The target was a Roadblock/LAMTOR2 domain-containing protein from an unclassified member of Candidatus Bathyarchaeota, an archaeal lineage, and the sequence used may be one domain of a longer protein. Everything reported here, structures and outcomes alike, was computed; none of it was measured in an experiment, and whether any of these candidates really binds is unknown.

Target sequence: MSREERVLEALKESEDGLTIQEVIRKTGISKTAAIKYLATFKMAGKADFVESGPTRLWRLVTHKRVKKPSGKGGILKSLLRELTERADLTGSAIVKGEGVVLAAVLPKNMDYDKLETLASSLMRAGVRSIELAGMERFEEITVKGSKGRILALNEDGTFLIAFCKPDTMLGSVKLEMEELSKRIREALDSE

The site lay in the first third of the chain. Most of it was helical: Ile20 and Gln21, then Lys31 and Thr32, then a longer run holding Ile35, Lys36, Tyr37, Ala39, Thr40, Lys42 and Met43. Beside the helices sat strand residues Phe49, Arg56 and Trp58, with Pro54 in a loop. The surface was therefore mixed, with greasy patches around Ile35, Ala39 and Met43 interrupted by the positive charges of Lys31, Lys36, Lys42 and Arg56.

The binder was a minibinder of 64 residues.

Starting binder sequence: MDVYDELDPEEKKIFDIMAEKVEEFDDPELENILEDWLMFANNPEAFKEIWEEFLKVVKEKRKR

The predicted pose of the binder on its target:
């Protein structure tokens, strides 16, 4: 049973909720791991807590509660997860400027440093190539490798990046990305 | 998948520092702040404010 499942089971067995110390005792996981999982469950709407002084009593959320989106950053990550699932991607990202990652669903074996370097390289190559060719505005770039493809769309300086499987139908991915880019612009503009 | 996996590299570094202090001090106030920090990871302004609060509390706890 995974650590995440152990925490859920402990909360499920309790009628009145658990303190973090009780979660640790019942599950045997580290305090830091418990904090990560409890925070994850609360953000997903699966758990919440009530406070009594410094003490938080964690419990499962009843099925009558409806979670609201928590903010604009959450909206961007949520949109990327939707794209990644719908298009069966290995990852996706929203990047602005010269490689600033606004949000990402990281591919396997990639970290944010590699993602920033990759995004910066793609943008620089695309912008420079279009500039030298006299083609005005860089709009999109596709890079095909033997084990995957990368598709990046430039929406007025904001880049939406899709990490695709080798056999992915890029036409359908591009359509999903274009549809989503309108929603991304709306989220960014409402700041 | 957990909330840590969705943090950027700088955020993960900050989390690791906070986690170390939470284990060191074994204090509910620091634990609650770390929990709050994770729940606001997508809001850069709140993220910074909660991080600054964490450091302030750590400094106070060291005087004891």
């Amino acid at each position: 049973m995974s650590r995440e499942e152990r925490v859920l089971e402990a909360l499920k067995e309790s009628e009145d909720g658990l303190t973090i110390q009780e979660v640790i005792r019942k599950t045997g996981i580290s305090k830091t791991a418990a904090i990560k999982y409890l925070a994850t469950f609360k953000m997903a709407g699966k758990a919440d807590f009530v406070e009594s002084g410094p003490t938080r009593l964690w419990r499962l959320v009843t099925h009558k509660r409806v979670k609201k989106p928590s903010g604009k950053g959450g909206i961007l990550k949520s949109l990327l997860r939707e794209l990644t699932e719908r298009a069966d991607l290995t990852g996706s990202a929203i990047v602005k400027g010269e490689g600033v990652v606004l949000a990402a669903v990281l591919p396997k074996n990639m970290d944010y440093d590699k993602l920033e370097t990759l995004a910066s390289s793609l943008m620089r190559a695309g912008v420079r190539s279009i500039e030298l060719a006299g083609m005005e505005r860089f709009e999109e770039i596709t890079v095909k490798g033997s084990k995957g493809r990368i598709l990046a769309l430039n929406e007025d300086g904001t880049f939406l990046i899709a990490f695709c499987k080798p056999d992915t139908m890029l036409g359908s991915v591009k359509l999903e990305m274009e549809e989503l880019s309108k929603r991304i612009r709306e989220a960014l503009d409402s700041e | 998948m957990d909330v840590y996996d969705e943090l950027d590299p700088e955020e993960k570094k900050i989390f690791d520092i906070m986690a170390e202090k939470v284990e060191e001090f074994d204090d509910p106030e620091l634990e609650n702040i770390l929990e709050d920090w994770l729940m606001f990871a997508n809001n850069p302004e709140a993220f910074k404010e909660i991080w600054e609060e964490f450091l302030k509390v750590v400094k106070e706890k060291r005087k004891r």

In the starting model, three parts of the binder met the target. Its N-terminal loop (Asp2, Val3, Tyr4) lay near target Lys36, Tyr37, Thr40 and Met43. Its first helix contributed Phe15, Ala19 and Val22, next to Lys36, Thr32 and Lys31. Its second helix ran from Glu31 to Met39 and supplied most of the remaining contacts, while Asp26, in the loop between the helices, formed a salt bridge with Lys31.

The first candidate carried Glu35→Ala, in the second helix. When this substitution was modeled, the complex with the target was stabilized, and the candidate became the incumbent. Glu35 had lain against target Ile35 and Trp58 and had formed a salt bridge with Arg56; Ala35 made only light contact with Ile35, Ala39 and Arg56. Binder Asp2 also came to rest against Thr40. Perhaps a charged side chain was poorly suited to such greasy neighbors, and binder Asp36 was still available to pair with Arg56.

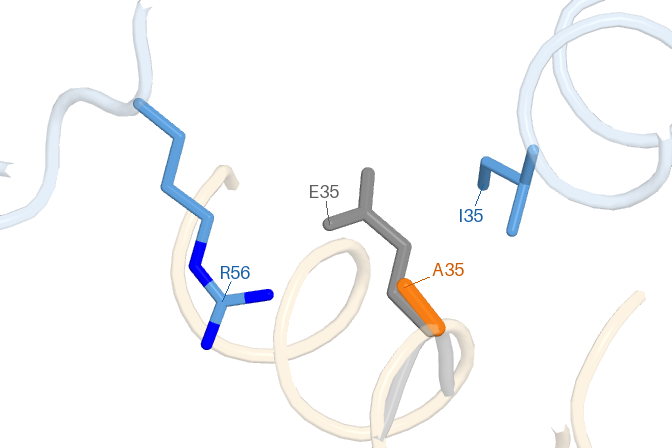
Close-up of Glu35→Ala, with the old side chain in gray, the new one in orange and target residues Ile35 and Arg56 in blue; the old binder is laid onto the new pose. The close-ups each come from a single predicted structure, whose polar contacts are dashed; only those that persist from model to model count as bonds in the text.

Next came Asp2→Thr, in the N-terminal loop. Were the binder to take on this substitution, the expected result would be an improvement in binding, so it too was carried forward. Asp2 had been resting on target Thr40. The pose shifted, and Thr2 lay instead against Lys36 and Tyr37. In the first helix, Phe15 gained contact with Thr32, and Glu23 exchanged its packing against Thr32 for a hydrogen bond to it. A small, uncharged side chain with a methyl group may simply have sat more comfortably beside the Tyr37 ring than an acid did.

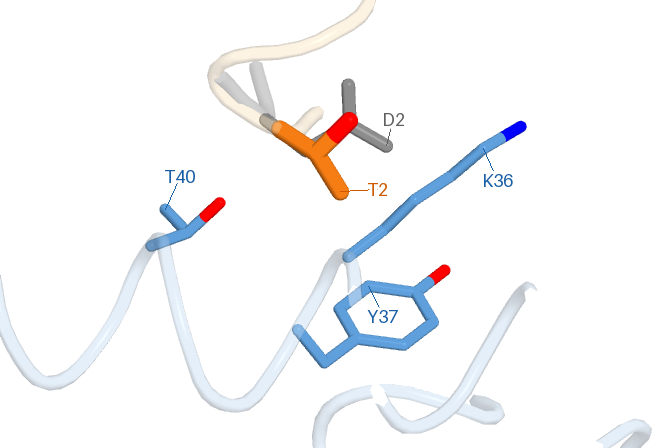
Close-up of Asp2→Thr, with target residues Lys36, Tyr37 and Thr40.

The following candidate had Lys13→Arg, in the first helix. After this substitution, the binder likely binds about as before, and the incumbent stayed in place. Neither Lys13 nor Arg13 made a steady contact with the target. Exchanging one positive side chain for another away from the interface would be expected to matter little.

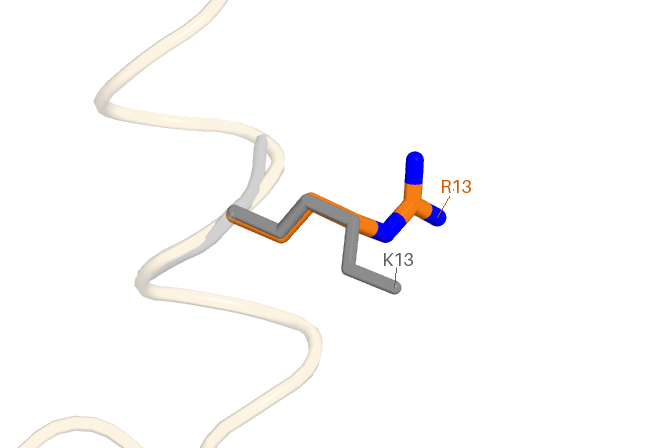
Close-up of Lys13→Arg, the old binder laid onto the new pose, with no target residue close enough to be drawn.

Attention then moved to the start of the second helix, with Glu31→Gln. When this substitution was modeled, the complex was destabilized, and the candidate was set aside. Glu31 had packed on target Lys31 and formed a salt bridge with it; Gln31 lost that charge pairing and lay against Ile20 and Ile35. The pose also shifted. Val3 picked up Ala39, Glu11 formed a salt bridge with Arg81, and Glu23 packed on Lys31, but the Asn32 side chain lost its hydrogen bond to the backbone of Pro54. A likely reason is that a neutral, polar amide could not replace the lost charge pairing and was a poor match for two isoleucines.

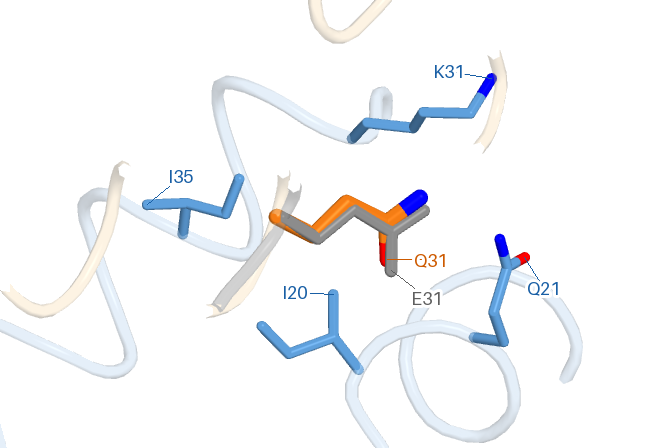
Close-up of Glu31→Gln, the old binder laid onto the new pose, with target residues Ile20, Gln21, Lys31 and Ile35.

Glu23→Thr followed, in the first helix. Were the binder to take on this substitution, the model would expect no real change in binding, and the incumbent stood. Glu23 had hydrogen-bonded to target Thr32, whereas Thr23 was too short to do more than graze it. That single hydrogen bond apparently contributed little to the predicted affinity.

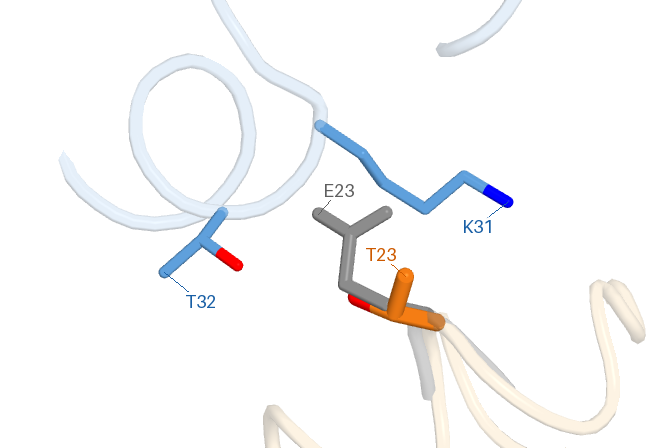
Close-up of Glu23→Thr, with target residues Lys31 and Thr32.

At the very first residue, Met1→His was tried. After this substitution, the binder likely binds much as before, so nothing was carried forward. Met1 had made only slight contact with target Thr40, and His1 did little more, touching Tyr37 and Thr40 lightly. With so little contact on either side of the exchange, a small effect is unsurprising.

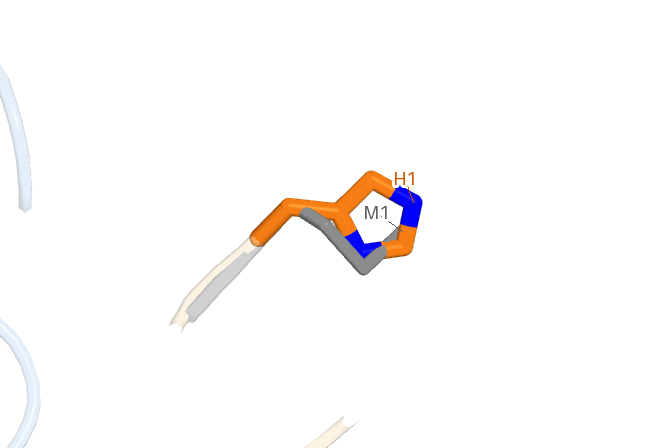
Close-up of Met1→His, with no target residue close enough to be drawn.

The next candidate had Asn32→Asp, in the second helix. When this substitution was modeled, the complex was severely destabilized, and the incumbent was kept. The Asn32 side chain had hydrogen-bonded to the backbone of target Pro54 while packing on Arg56. With Asp32, the model no longer settled on a dependable placement of the binder, so there were no new contacts to compare. The two side chains are nearly the same size, which points to the change from neutral amide to negative acid as the probable source of the trouble, even with Arg56 close by.

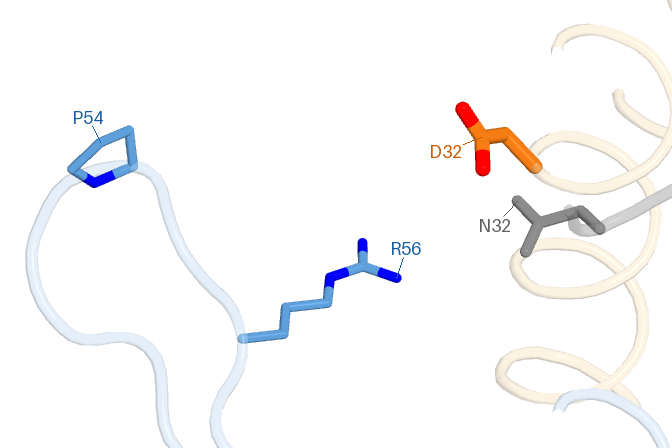
Close-up of Asn32→Asp, with target residues Pro54 and Arg56.

Two substitutions then arrived together, Glu31→His and Leu38→Lys, both in the second helix. Were the binder to take on this pair, the predicted result would be a large loss of binding, and the pair was dropped. Glu31 had held its salt bridge with target Lys31, and Leu38 had packed on Lys36 and Ala39. No reliable pose emerged for the double variant. Losing an acid beside one lysine and placing a new positive charge beside another both look unfavorable, but the pair cannot show how much each contributed.

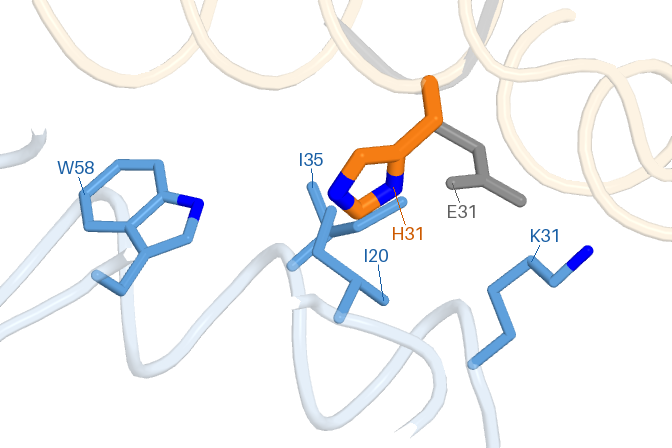
Close-up of Glu31→His, the variant laid onto the earlier design's pose, with target residues Ile20, Lys31, Ile35 and Trp58.

Another pair came next, Glu23→Asp with Glu31→Gln. After these substitutions, the binder likely binds far more loosely, and the incumbent was unchanged. The model again failed to place the binder with confidence. Glu23 had hydrogen-bonded to target Thr32, and Glu31 had paired with Lys31. Glu31→Gln had already been predicted to weaken binding by itself, but Glu23→Asp was never tried alone, so the extra loss cannot be assigned to it.

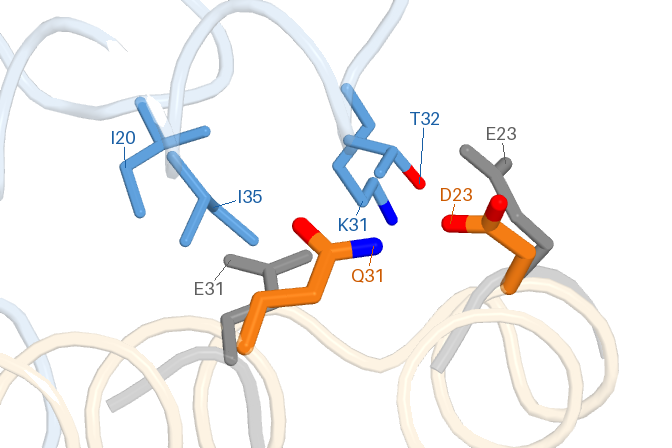
Close-up of Glu31→Gln and Glu23→Asp, the variant laid onto the earlier design's pose, with target residues Ile20, Lys31, Thr32 and Ile35.

Glu31→Phe tested an aromatic side chain at the same position. When this substitution was modeled, the complex was strongly destabilized, and the candidate was not kept. The salt bridge with target Lys31 could no longer form, and the binder had no trustworthy placement. Although Ile20 and Ile35 are nearby, a bulky, rigid ring may have been hard to accommodate there.

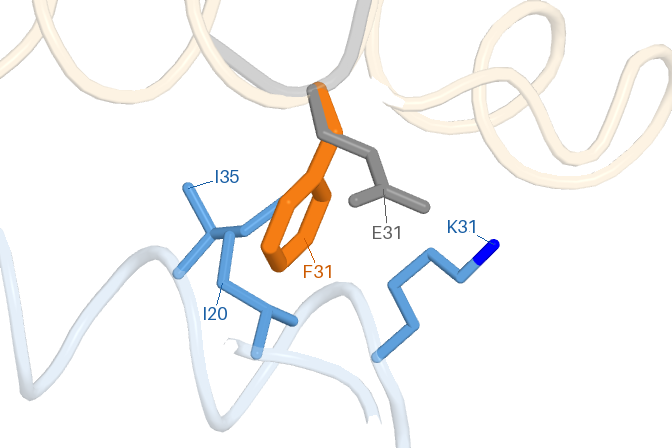
Close-up of Glu31→Phe, the variant laid onto the earlier design's pose, with target residues Ile20, Lys31 and Ile35.

In the loop between the first two helices, Asp26→Glu kept the charge and lengthened the side chain. Were the binder to take on this substitution, little or no change in binding would be expected, and the incumbent remained. Asp26 had formed a salt bridge with target Lys31, while Glu26 touched that lysine only lightly. The prediction seemed not to depend on this particular ion pair, perhaps because Glu31 also served Lys31.

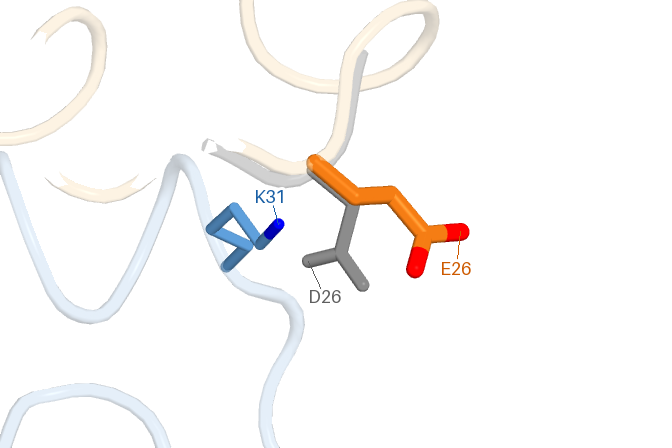
Close-up of Asp26→Glu, with target residue Lys31.

Asn32→Trp returned to the residue beside Pro54 and Arg56. After this substitution, the binder likely binds far more loosely, and the incumbent held. The asparagine's hydrogen bond to the backbone of target Pro54 was something an indole could hardly reproduce in the same way, and no dependable pose was found. The much greater bulk of tryptophan probably counted against it as well.

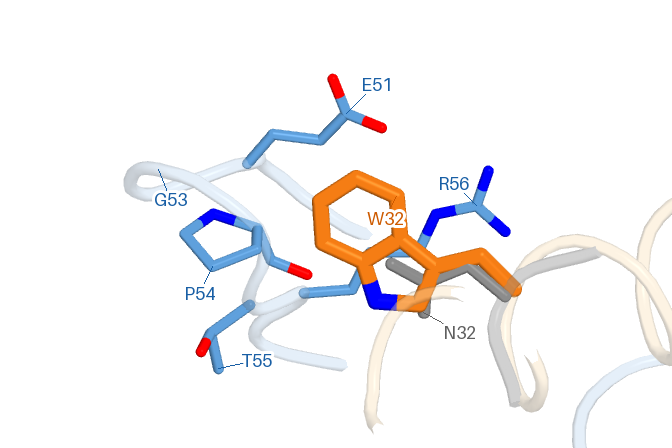
Close-up of Asn32→Trp, the variant laid onto the earlier design's pose, with target residues Glu51, Gly53, Pro54, Thr55 and Arg56.

Glu31→Met offered a flexible, greasy side chain at position 31. When this substitution was modeled, the complex was essentially unaffected, so the incumbent stayed. Met31 gave up the salt bridge with target Lys31 but packed on Ile20, Gln21, Lys31 and Ile35. As the pose shifted, Glu23 took up a salt bridge with Lys31 and lost its hydrogen bond to Thr32, Asp26 packed on Lys31, and Pro28 packed on Gln21. The Asn32 side chain lost its hydrogen bond to the Pro54 backbone. Broad greasy contact may have roughly paid for the lost charge pairing, which the more polar glutamine had not managed.

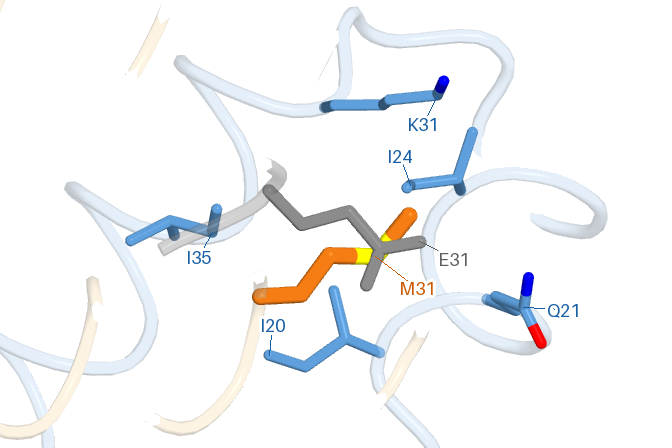
Close-up of Glu31→Met, with target residues Ile20, Gln21, Ile24, Lys31 and Ile35.

Back in the N-terminal loop, Thr2→His was next. Were the binder to take on this substitution, a loss of binding would be expected, and the incumbent kept its threonine. Thr2 had packed on target Lys36 and Tyr37; His2 made no steady contact, and the pose shifted. The larger ring may not have fitted where the compact threonine had.

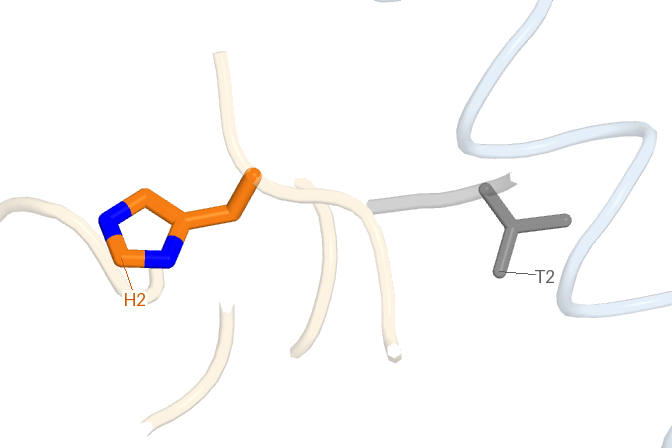
Close-up of Thr2→His, the old binder laid onto the new pose, with no target residue close enough to be drawn.

One candidate combined Met39→Ile, at the end of the second helix, with Phe47→Leu, in the third. After these substitutions, the binder likely binds much tighter, and the pair became the incumbent. Ile39 packed on the same target residues as Met39 had, namely Ala39, Lys42 and Met43, and residue 47 had no steady contact either before or after. The pose shifted, but the contacts do not explain so large a gain. The two substitutions were never separated, so neither can be given the credit.

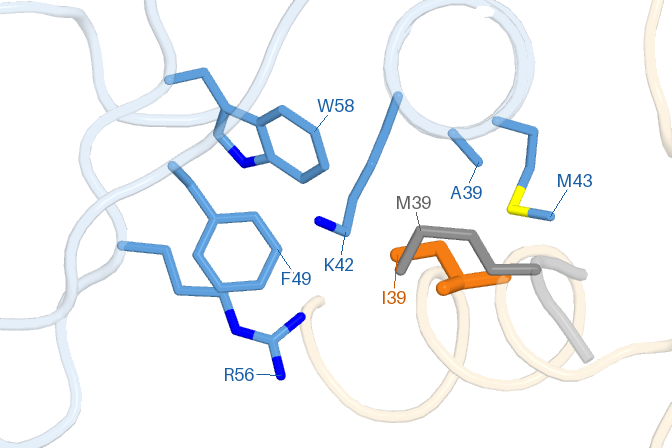
Close-up of Met39→Ile, with target residues Ala39, Lys42, Met43, Phe49, Arg56 and Trp58.

Finally, Asp26→Thr removed the charge from the loop between the helices. When this substitution was modeled, the complex was largely unaffected, and the incumbent was retained. Thr26 packed on target Gln21 in place of Asp26's salt bridge with Lys31. The backbones of Val22 and Phe25 gained hydrogen bonds to Lys31, while the backbone of Asn32 lost its hydrogen bond to Arg56. These gains and losses may have roughly balanced.

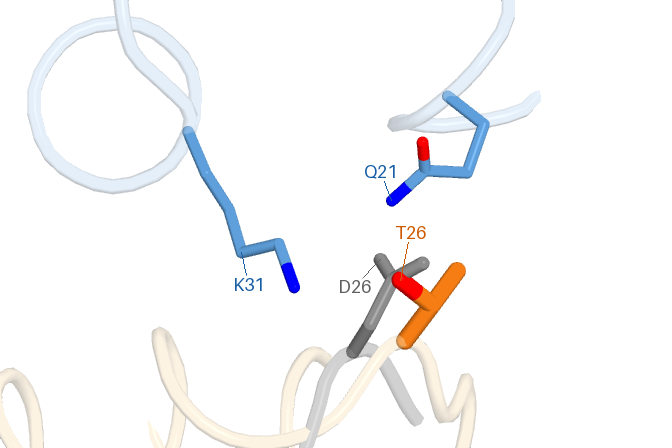
Close-up of Asp26→Thr, the old binder laid onto the new pose, with target residues Gln21 and Lys31.

The best design overall was therefore the one carrying Glu35→Ala, Asp2→Thr, Met39→Ile and Phe47→Leu, with predicted binding far stronger than that of the starting design.

Final binder sequence: MTVYDELDPEEKKIFDIMAEKVEEFDDPELENILADWLIFANNPEALKEIWEEFLKVVKEKRKR

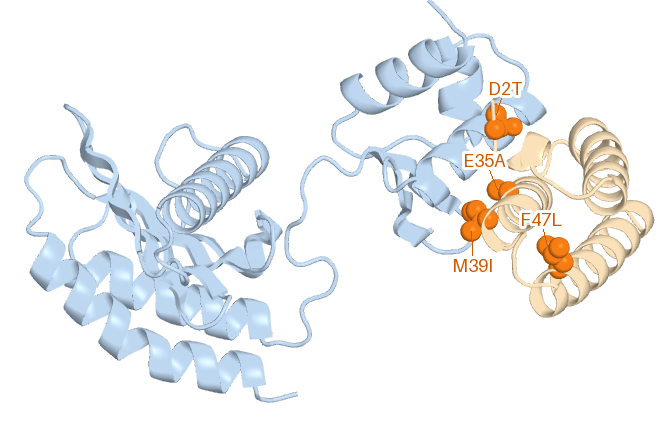
The whole final complex, with the target in pale blue, the binder in pale orange and the side chains that differ from the start shown as orange spheres.

Taken together, the predictions favor a binder that meets this target with its N-terminal loop and first two helices, matching side chains to a surface that is part greasy and part positively charged. Position 32 looked the least forgiving: they favor keeping a neutral asparagine there, its side chain bonded to the Pro54 backbone, and avoiding both an acid and a bulky aromatic. At position 31, glutamate suited Lys31 and methionine was an acceptable alternative, while glutamine was weaker and phenylalanine much worse. Position 2 favored a small threonine beside Lys36 and Tyr37 over aspartate or histidine, and position 35 favored a small alanine over a charged glutamate.

Positions 38 and 39 carried greasy contacts with the Ala39 region. Isoleucine at 39 belonged to the most successful pair, though its own share is unknown, and a lysine at 38 remains suspect rather than condemned, since it was tried only alongside another substitution. Positions 1, 13, 23 and 26 tolerated the single substitutions tried, so the predictions give little reason to expect much from similar changes there.